A helical minibinder against a Sel1 repeat protein

The surface this binder covers is mostly helical, with aliphatic and aromatic side chains lying beside a cluster of charges. It belongs to a Sel1 repeat family protein from Gammaproteobacteria, and our 72-residue minibinder lays two helices across it.

The target sequence is: MVMVLIQMIRNQAEVWALKSAENGNVAAMFWLADGYVTYARLMEDDDKNDSLEHFQKAFKWFQKASENGHSESMVELADLYTRADSGIEVNINKAFELREKAAKLGNKKAMRSLSVMYRDGIGIPKNTDLAQSWWDKSEN

The starting binder is: PSLPEQKLSVQIMALEVNIELAQKFEELRRAVKEYGLSQEEIRAAEDAIEQELLRKAKGVRQALDAYEEARQ

Predicted complex (target, then binder):
């Protein structure tokens, strides 16, 4: 019963978000993708194939929102590129590019992610000065 | 909390965001129909809705991260 009610409410939000996203509304693209990725992460142990399918749906809409300059979607898309269990091929270079772009747009979560990547040399040469610089910016 | 309780808590948090999203955008859709809002007014309203819900969505994401970490 709880799962059926949750699914019904998700379906109503999905109908709105899908119509709006198809008409070019970038916020709707983000919210649609956010709903898909949340579902995918929660369903991973219950139905892996359904989880993988929803990761793919989320990826598509985060990508489109990112192409339209939506920085929170760039962060989410970057996270998908670092996730081995999503069915999306891991690509650390793509994650770095998206996080750098989002950080330059002022996204503080992206700044903190870049700081960690530079600190630990994830996909790029380690650079403690840049790591500190991005971390400091994230705290302003 | 146990893993099943933690998972349910995240599901409820996500449900709250979905309910508010659906309610806010349905209200906007009705206002557009009834009052004939301009494209500029629609975009401003959508932006305001996004900002209001982003705080809650970040909370859901944090709870999801914690649940996945605990599940490992």
């Amino acid at each position: 019963m709880v799962m059926v009610l949750i699914q019904m409410i998700r379906n109503q939000a999905e109908v709105w978000a899908l119509k709006s996203a198809e008409n070019g509304n970038v916020a709707a693209m983000f919210w649609l993708a956010d709903g898909y990725v949340t579902y995918a992460r929660l369903m991973e142990d219950d139905d892996k194939n359904d989880s993988l399918e929803h990761f793919q749906k989320a990826f598509k809409w985060f990508q489109k929102a990112s192409e339209n300059g939506h920085s929170e979607s760039m962060v989410e898309l970057a996270d998908l590129y670092t996730r081995a269990d999503s069915g999306i091929e891991v690509n650390i270079n793509k994650a770095f590019e998206l996080r750098e772009k989002a950080a330059k747009l002022g996204n503080k979560k992206a700044m903190r992610s870049l700081s960690v990547m530079y600190r630990d040399g994830i996909g790029i040469p380690k650079n403690t000065d840049l790591a500190q610089s991005w971390w400091d910016k994230s705290e302003n | 909390p146990s893993l099943p309780e933690q998972k349910l808590s995240v599901q409820i948090m996500a449900l709250e965001v979905n309910i508010e999203l659906a309610q806010k955008f349905e209200e906007l859709r009705r206002a557009v129909k009834e009052y004939g809002l301009s494209q500029e007014e629609i975009r401003a309203a959508e932006d305001a809705i996004e900002q209001e819900l982003l705080r809650k969505a970040k909370g859901v994401r944090q709870a999801l991260d914690a649940y996945e970490e605990a599940r490992q």

Every structure and outcome here is a computed prediction, with nothing measured at the bench. We compare each variant with the parent, meaning the best design up to that point.

We begin with F25I/L54K. On the binder's first helix, F25 rests against target W16, and on the second, L54 meets target F30 and W31. The modelled interface holds level, so the parent stays. I25 still reaches W16, while K54 trades the aromatic contacts for a salt bridge to target E72, perhaps an even exchange.

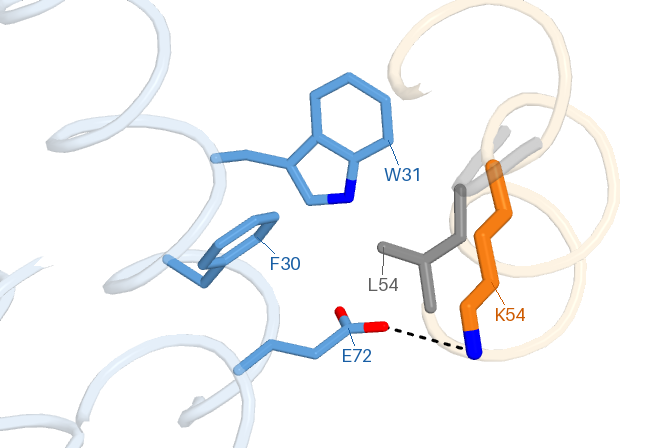
L54K is shown with target F30, W31 and E72, with the old side chain gray, the new one orange and target residues blue. Here and below, any dashes link polar atoms that lie close in one sampled model; a bond that most other predictions lack is treated as absent in the text.

Next is E50F, on the second helix, where the glutamate lies against target W31 and hydrogen-bonds to H70. The predicted gain is large, and this becomes the parent. F50 nestles among target A17, S20, A27, A28 and W31. Small side chains beside a tryptophan probably form a hollow that suits a nonpolar ring much better than a charge.

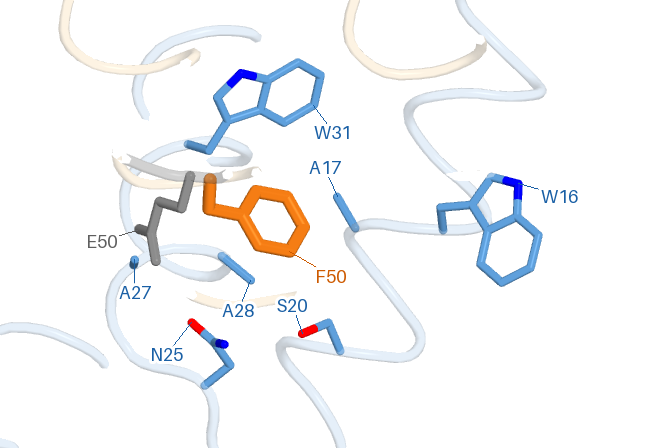
E50F is shown among target A17, S20, A27, A28 and W31, with the old binder laid onto the new pose.

F50L puts a leucine in place of the ring occupying that hollow. The variant is predicted to bind worse, and we keep F50. Leucine retains target A27, A28 and W31 and adds W16, but loses A17 and S20. Being hydrophobic seems insufficient here without the reach and flat shape of the ring.

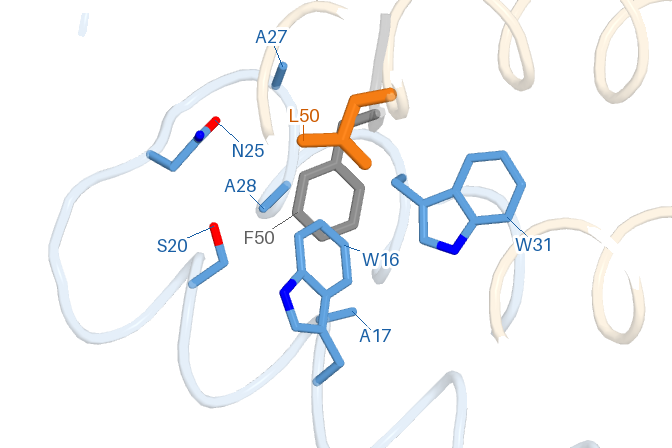
F50L appears with target W16, A17, S20, A27, A28 and W31.

On the first helix, N18F replaces an asparagine that touches target A13 and W31. The modelled interface deteriorates, and the change is dropped. F18 keeps W31 but contacts target R10 instead of A13, so the ring may be too bulky to sit where the amide does.

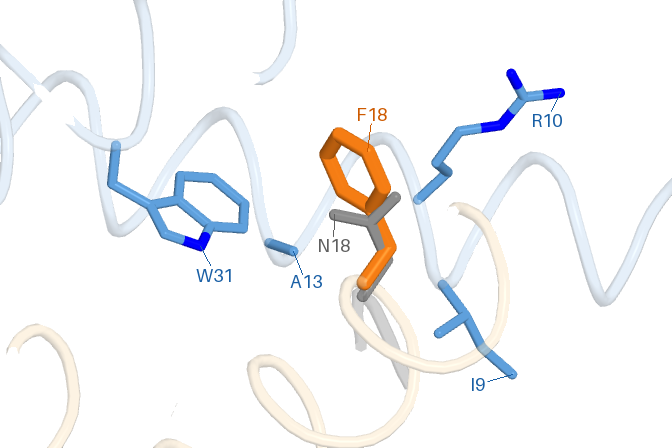
N18F is drawn beside target R10, A13 and W31.

L64K/E68P alters the far end of the second helix. L64 lies against target T38, R41 and L42, while E68 forms salt bridges with target R41 and R83. The predicted loss is large, and the parent stands. The binder can no longer be placed reliably, so we have no new contacts to read. Lysine may be repelled by R41, and proline removes a charge and may distort the helix, but we cannot divide the blame.

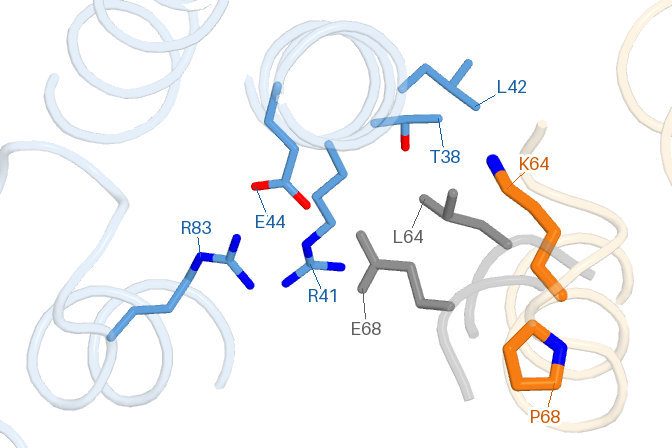
L64K/E68P is shown with target T38, R41, L42, E44 and R83.

A22I enlarges a first-helix alanine that only grazes target Q12. It outperforms the parent in silico and is carried forward. I22 settles against target I9, Q12 and A13, probably filling space that a methyl group leaves empty.

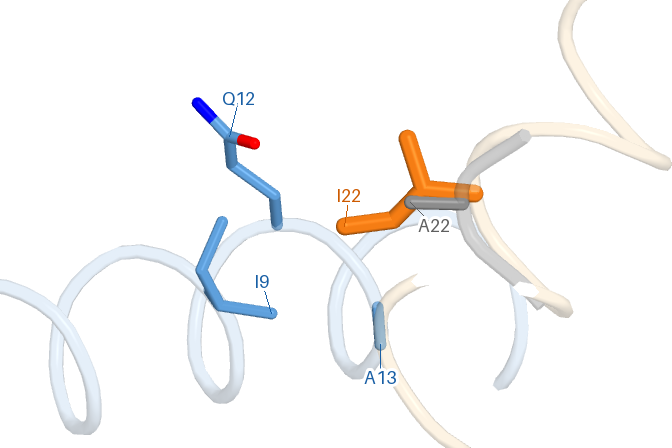
A22I faces target I9, Q12 and A13.

V10I lengthens a valine early in the first helix that touches target L42. The prediction is essentially unchanged, and valine stays. Isoleucine meets the same leucine, and its extra carbon apparently finds little more to cover.

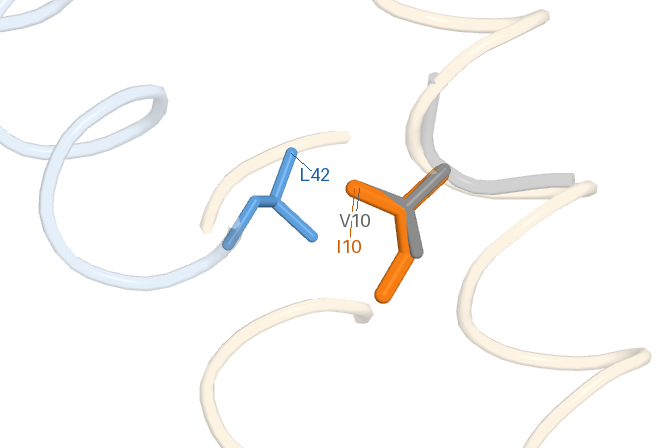
V10I is drawn next to target L42.

With F25M, the binder's ring against target W16 becomes a flexible, sulfur-containing chain. The result is a tie in silico, so the parent remains. Methionine keeps that contact, as isoleucine does, suggesting that W16 accepts various nonpolar partners.

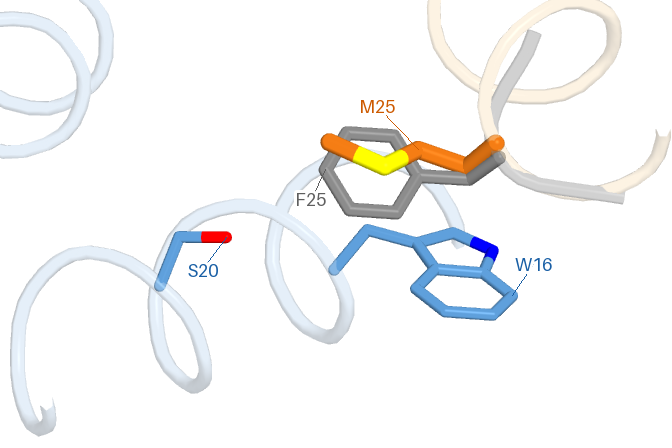
F25M appears with target W16 and S20.

L64Y returns to the binder leucine lying among target T38, R41 and L42. This change is predicted to destabilize the complex and is set aside. Tyrosine hydrogen-bonds to R41 and keeps L42 but loses T38, and binder E68 loses its salt bridge to target R83. The larger ring may disturb its neighbours more than a hydrogen bond can repay.

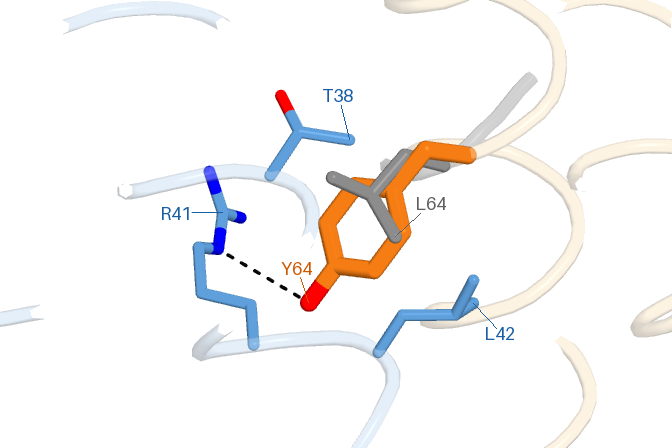
L64Y is shown against target T38, R41 and L42.

Next door, D65G removes a binder aspartate that pairs with target R41. Predicted binding is about the same, and we keep D65. Glycine makes no lasting contact, and the bridge from binder E68 to target R83 also goes. These charge pairs may be worth little individually, which also suggests that losing the R83 bridge does not alone explain L64Y.

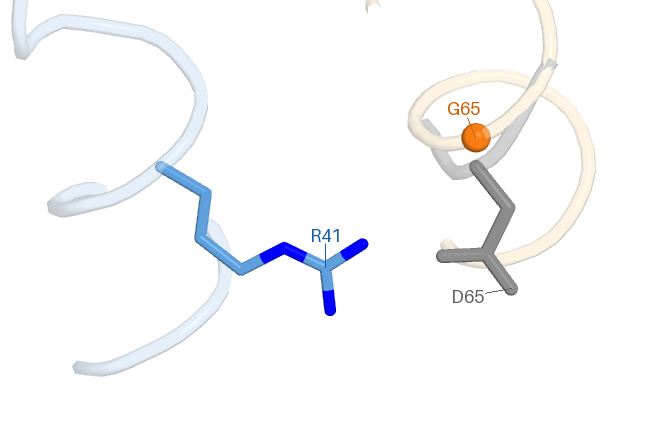
D65G is drawn beside target R41.

R29Q takes the charge off a first-helix residue that just brushes target W16. There is no clear predicted gain or loss, and the parent stays. Glutamine makes fuller contact with the tryptophan, but this edge of the interface seems to count for little.

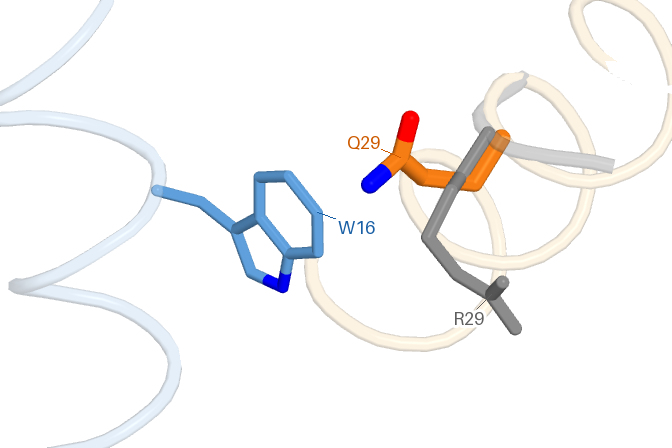
R29Q appears alongside target W16.

On the second helix, R43Y replaces an arginine in faint contact with target N25, a loop residue. The variant matches the parent in silico and is not kept. Tyrosine leans on N25 and hydrogen-bonds to the backbone of target G24. The contacts do not explain why this brings no benefit.

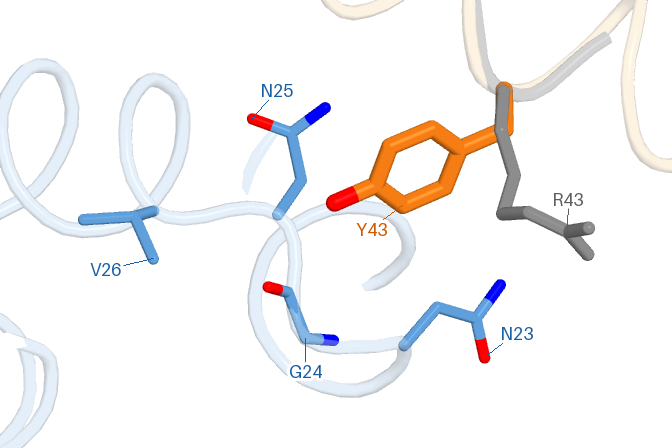
R43Y is shown with target N23, G24, N25 and V26.

N18Q/Y67L changes both helices, where N18 touches target A13 and W31, and Y67 touches target L42. The modelled interface is comparable, leaving the parent in place. Q18 keeps its partners and adds target R10, while L67 almost loses L42. Both changes may be harmless, or their effects may cancel.

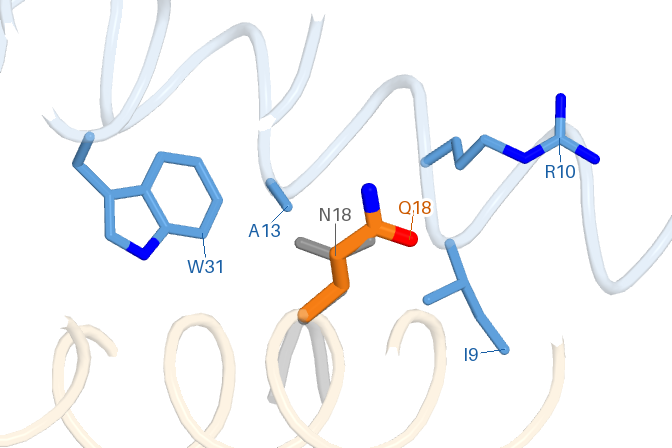
N18Q is drawn among target R10, A13 and W31.

Near the binder's C-terminus, R71L replaces an arginine that forms salt bridges with target E44 and D45. The predicted effect is neutral, and arginine stays. Leucine only skims D45. Salt bridges at a helix end often compete with water, which may be why these are dispensable.

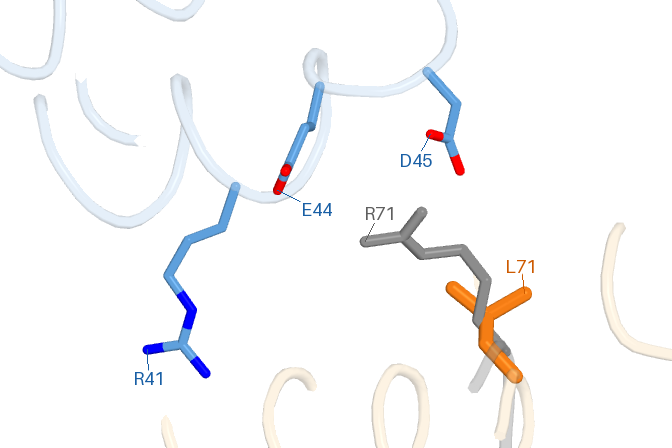
R71L appears with target R41, E44 and D45.

Now consider A14F/L54N. On the first helix, A14 has no consistent partner, while on the second, L54 touches target A27, F30 and W31. The modelled interface improves, and both changes enter the parent. F14 spans target I6, G35, T38, Y39 and L42. N54 stays against F30 and W31 and hydrogen-bonds to the backbone of A27. Added burial or the new hydrogen bond could be responsible, and this trial cannot separate them.

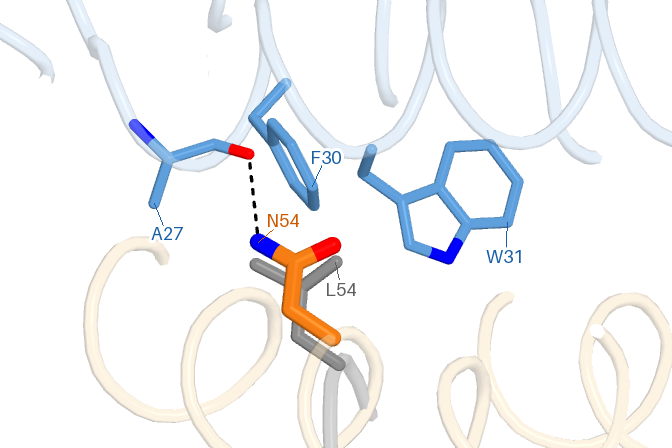
L54N is shown beside target A27, F30 and W31.

Q11I makes a first-helix position nonpolar where glutamine meets target V2, M3, I6 and L42. It is predicted to bind about equally well, so Q11 remains. Isoleucine keeps all but M3, and its greater hydrophobicity may offset its shorter reach.

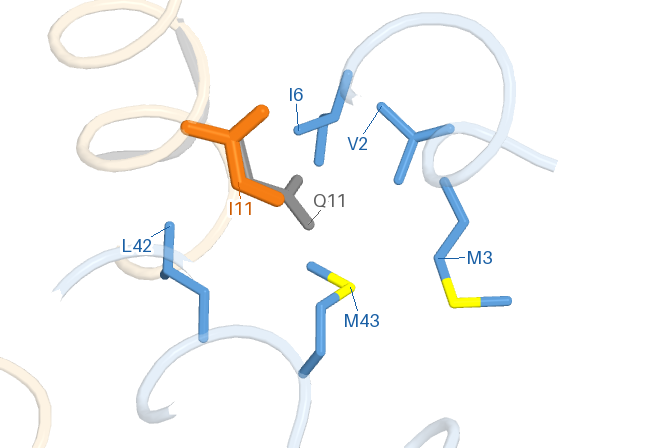
Q11I is drawn with target V2, M3, I6 and L42.

In L15E/Q51M, the binder's L15 starts against target L5, I6 and I9, and its Q51 against target A27. The pair makes little difference in silico and is not adopted. E15 keeps I6 and forms a salt bridge with target R10, possibly making up for lost nonpolar contact, while M51 scarcely reaches A27.

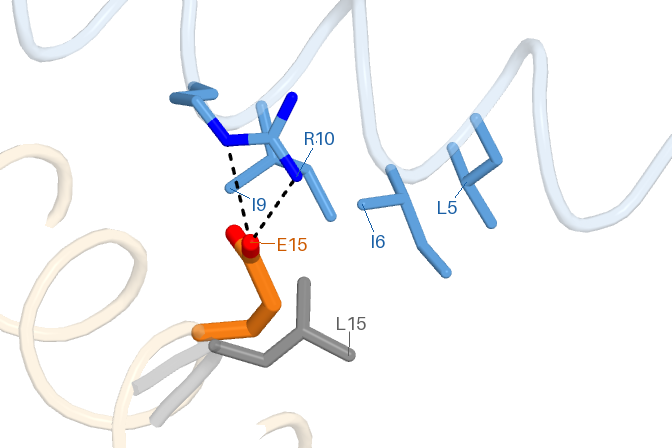
L15E appears among target L5, I6, I9 and R10.

F14G strips away the binder ring that covers target I6, G35, T38, Y39 and L42. Predicted binding hardly moves, and the parent is retained. Glycine has no stable contact, so the contacts do not explain the tie. It hints that the earlier gain owes more to N54, although L54N is never tried alone.

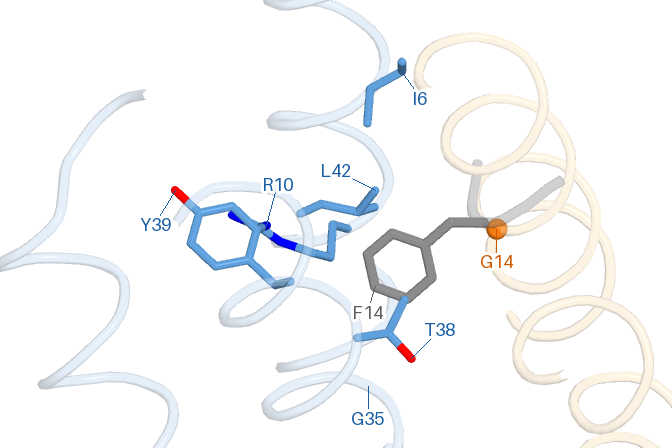
F14G is shown with target I6, G35, T38, Y39 and L42.

F14W enlarges that same ring over the same target patch. The variant performs on a par with the parent in silico, and F14 stays. Tryptophan exchanges target I6 for R10 and keeps the other partners. This position appears to tolerate a wide range of sizes.

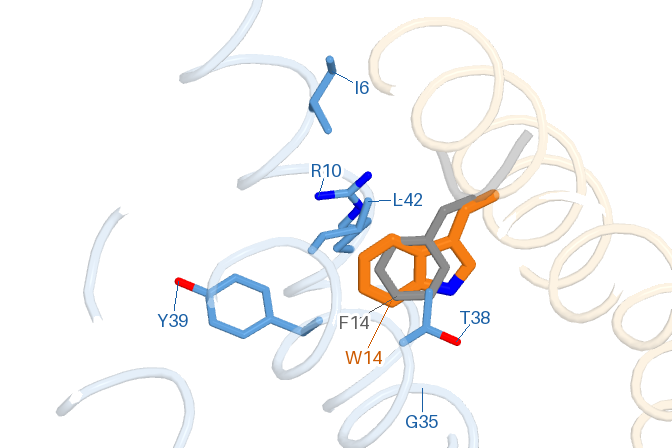
F14W is drawn with target I6, R10, G35, T38, Y39 and L42.

The best design overall carries A14F/A22I/E50F/L54N. Its interface is modelled with confidence, and it is predicted to bind far better than the start.

Its sequence is: PSLPEQKLSVQIMFLEVNIELIQKFEELRRAVKEYGLSQEEIRAAEDAIFQELNRKAKGVRQALDAYEEARQ

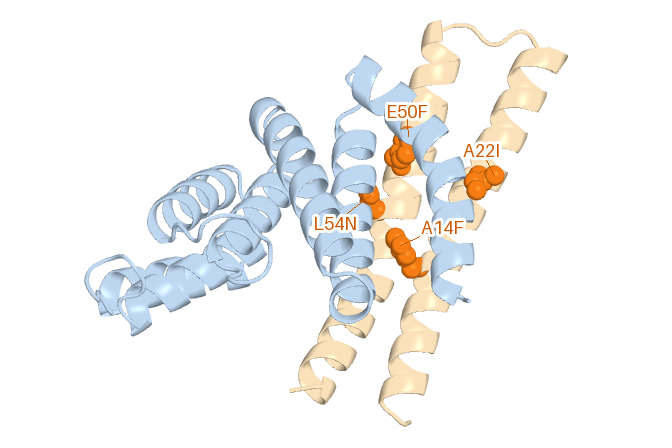
The final complex shows the target in pale blue and the binder in pale orange, with side chains that differ from the start as orange spheres.

So what does this target want? Above all, the predictions favor phenylalanine at binder position 50, in the hollow beside target W31, over either glutamate or leucine. They also favor a larger aliphatic residue, isoleucine, at binder position 22, against target I9, Q12 and A13. Binder N54 and F14 are favored as a pair, though the ring at 14 appears dispensable.

The predictions also favor keeping a compact leucine at binder position 64 and an amide at 18. They argue against tyrosine at 64, phenylalanine at 18, and lysine at 64 combined with proline at 68. Binder positions 10 and 25 accept the other nonpolar residues tried, and the salt bridges from 65 or 71 can be given up at little predicted cost. In these models, the clearest gains come from fitting nonpolar side chains to the space the target offers.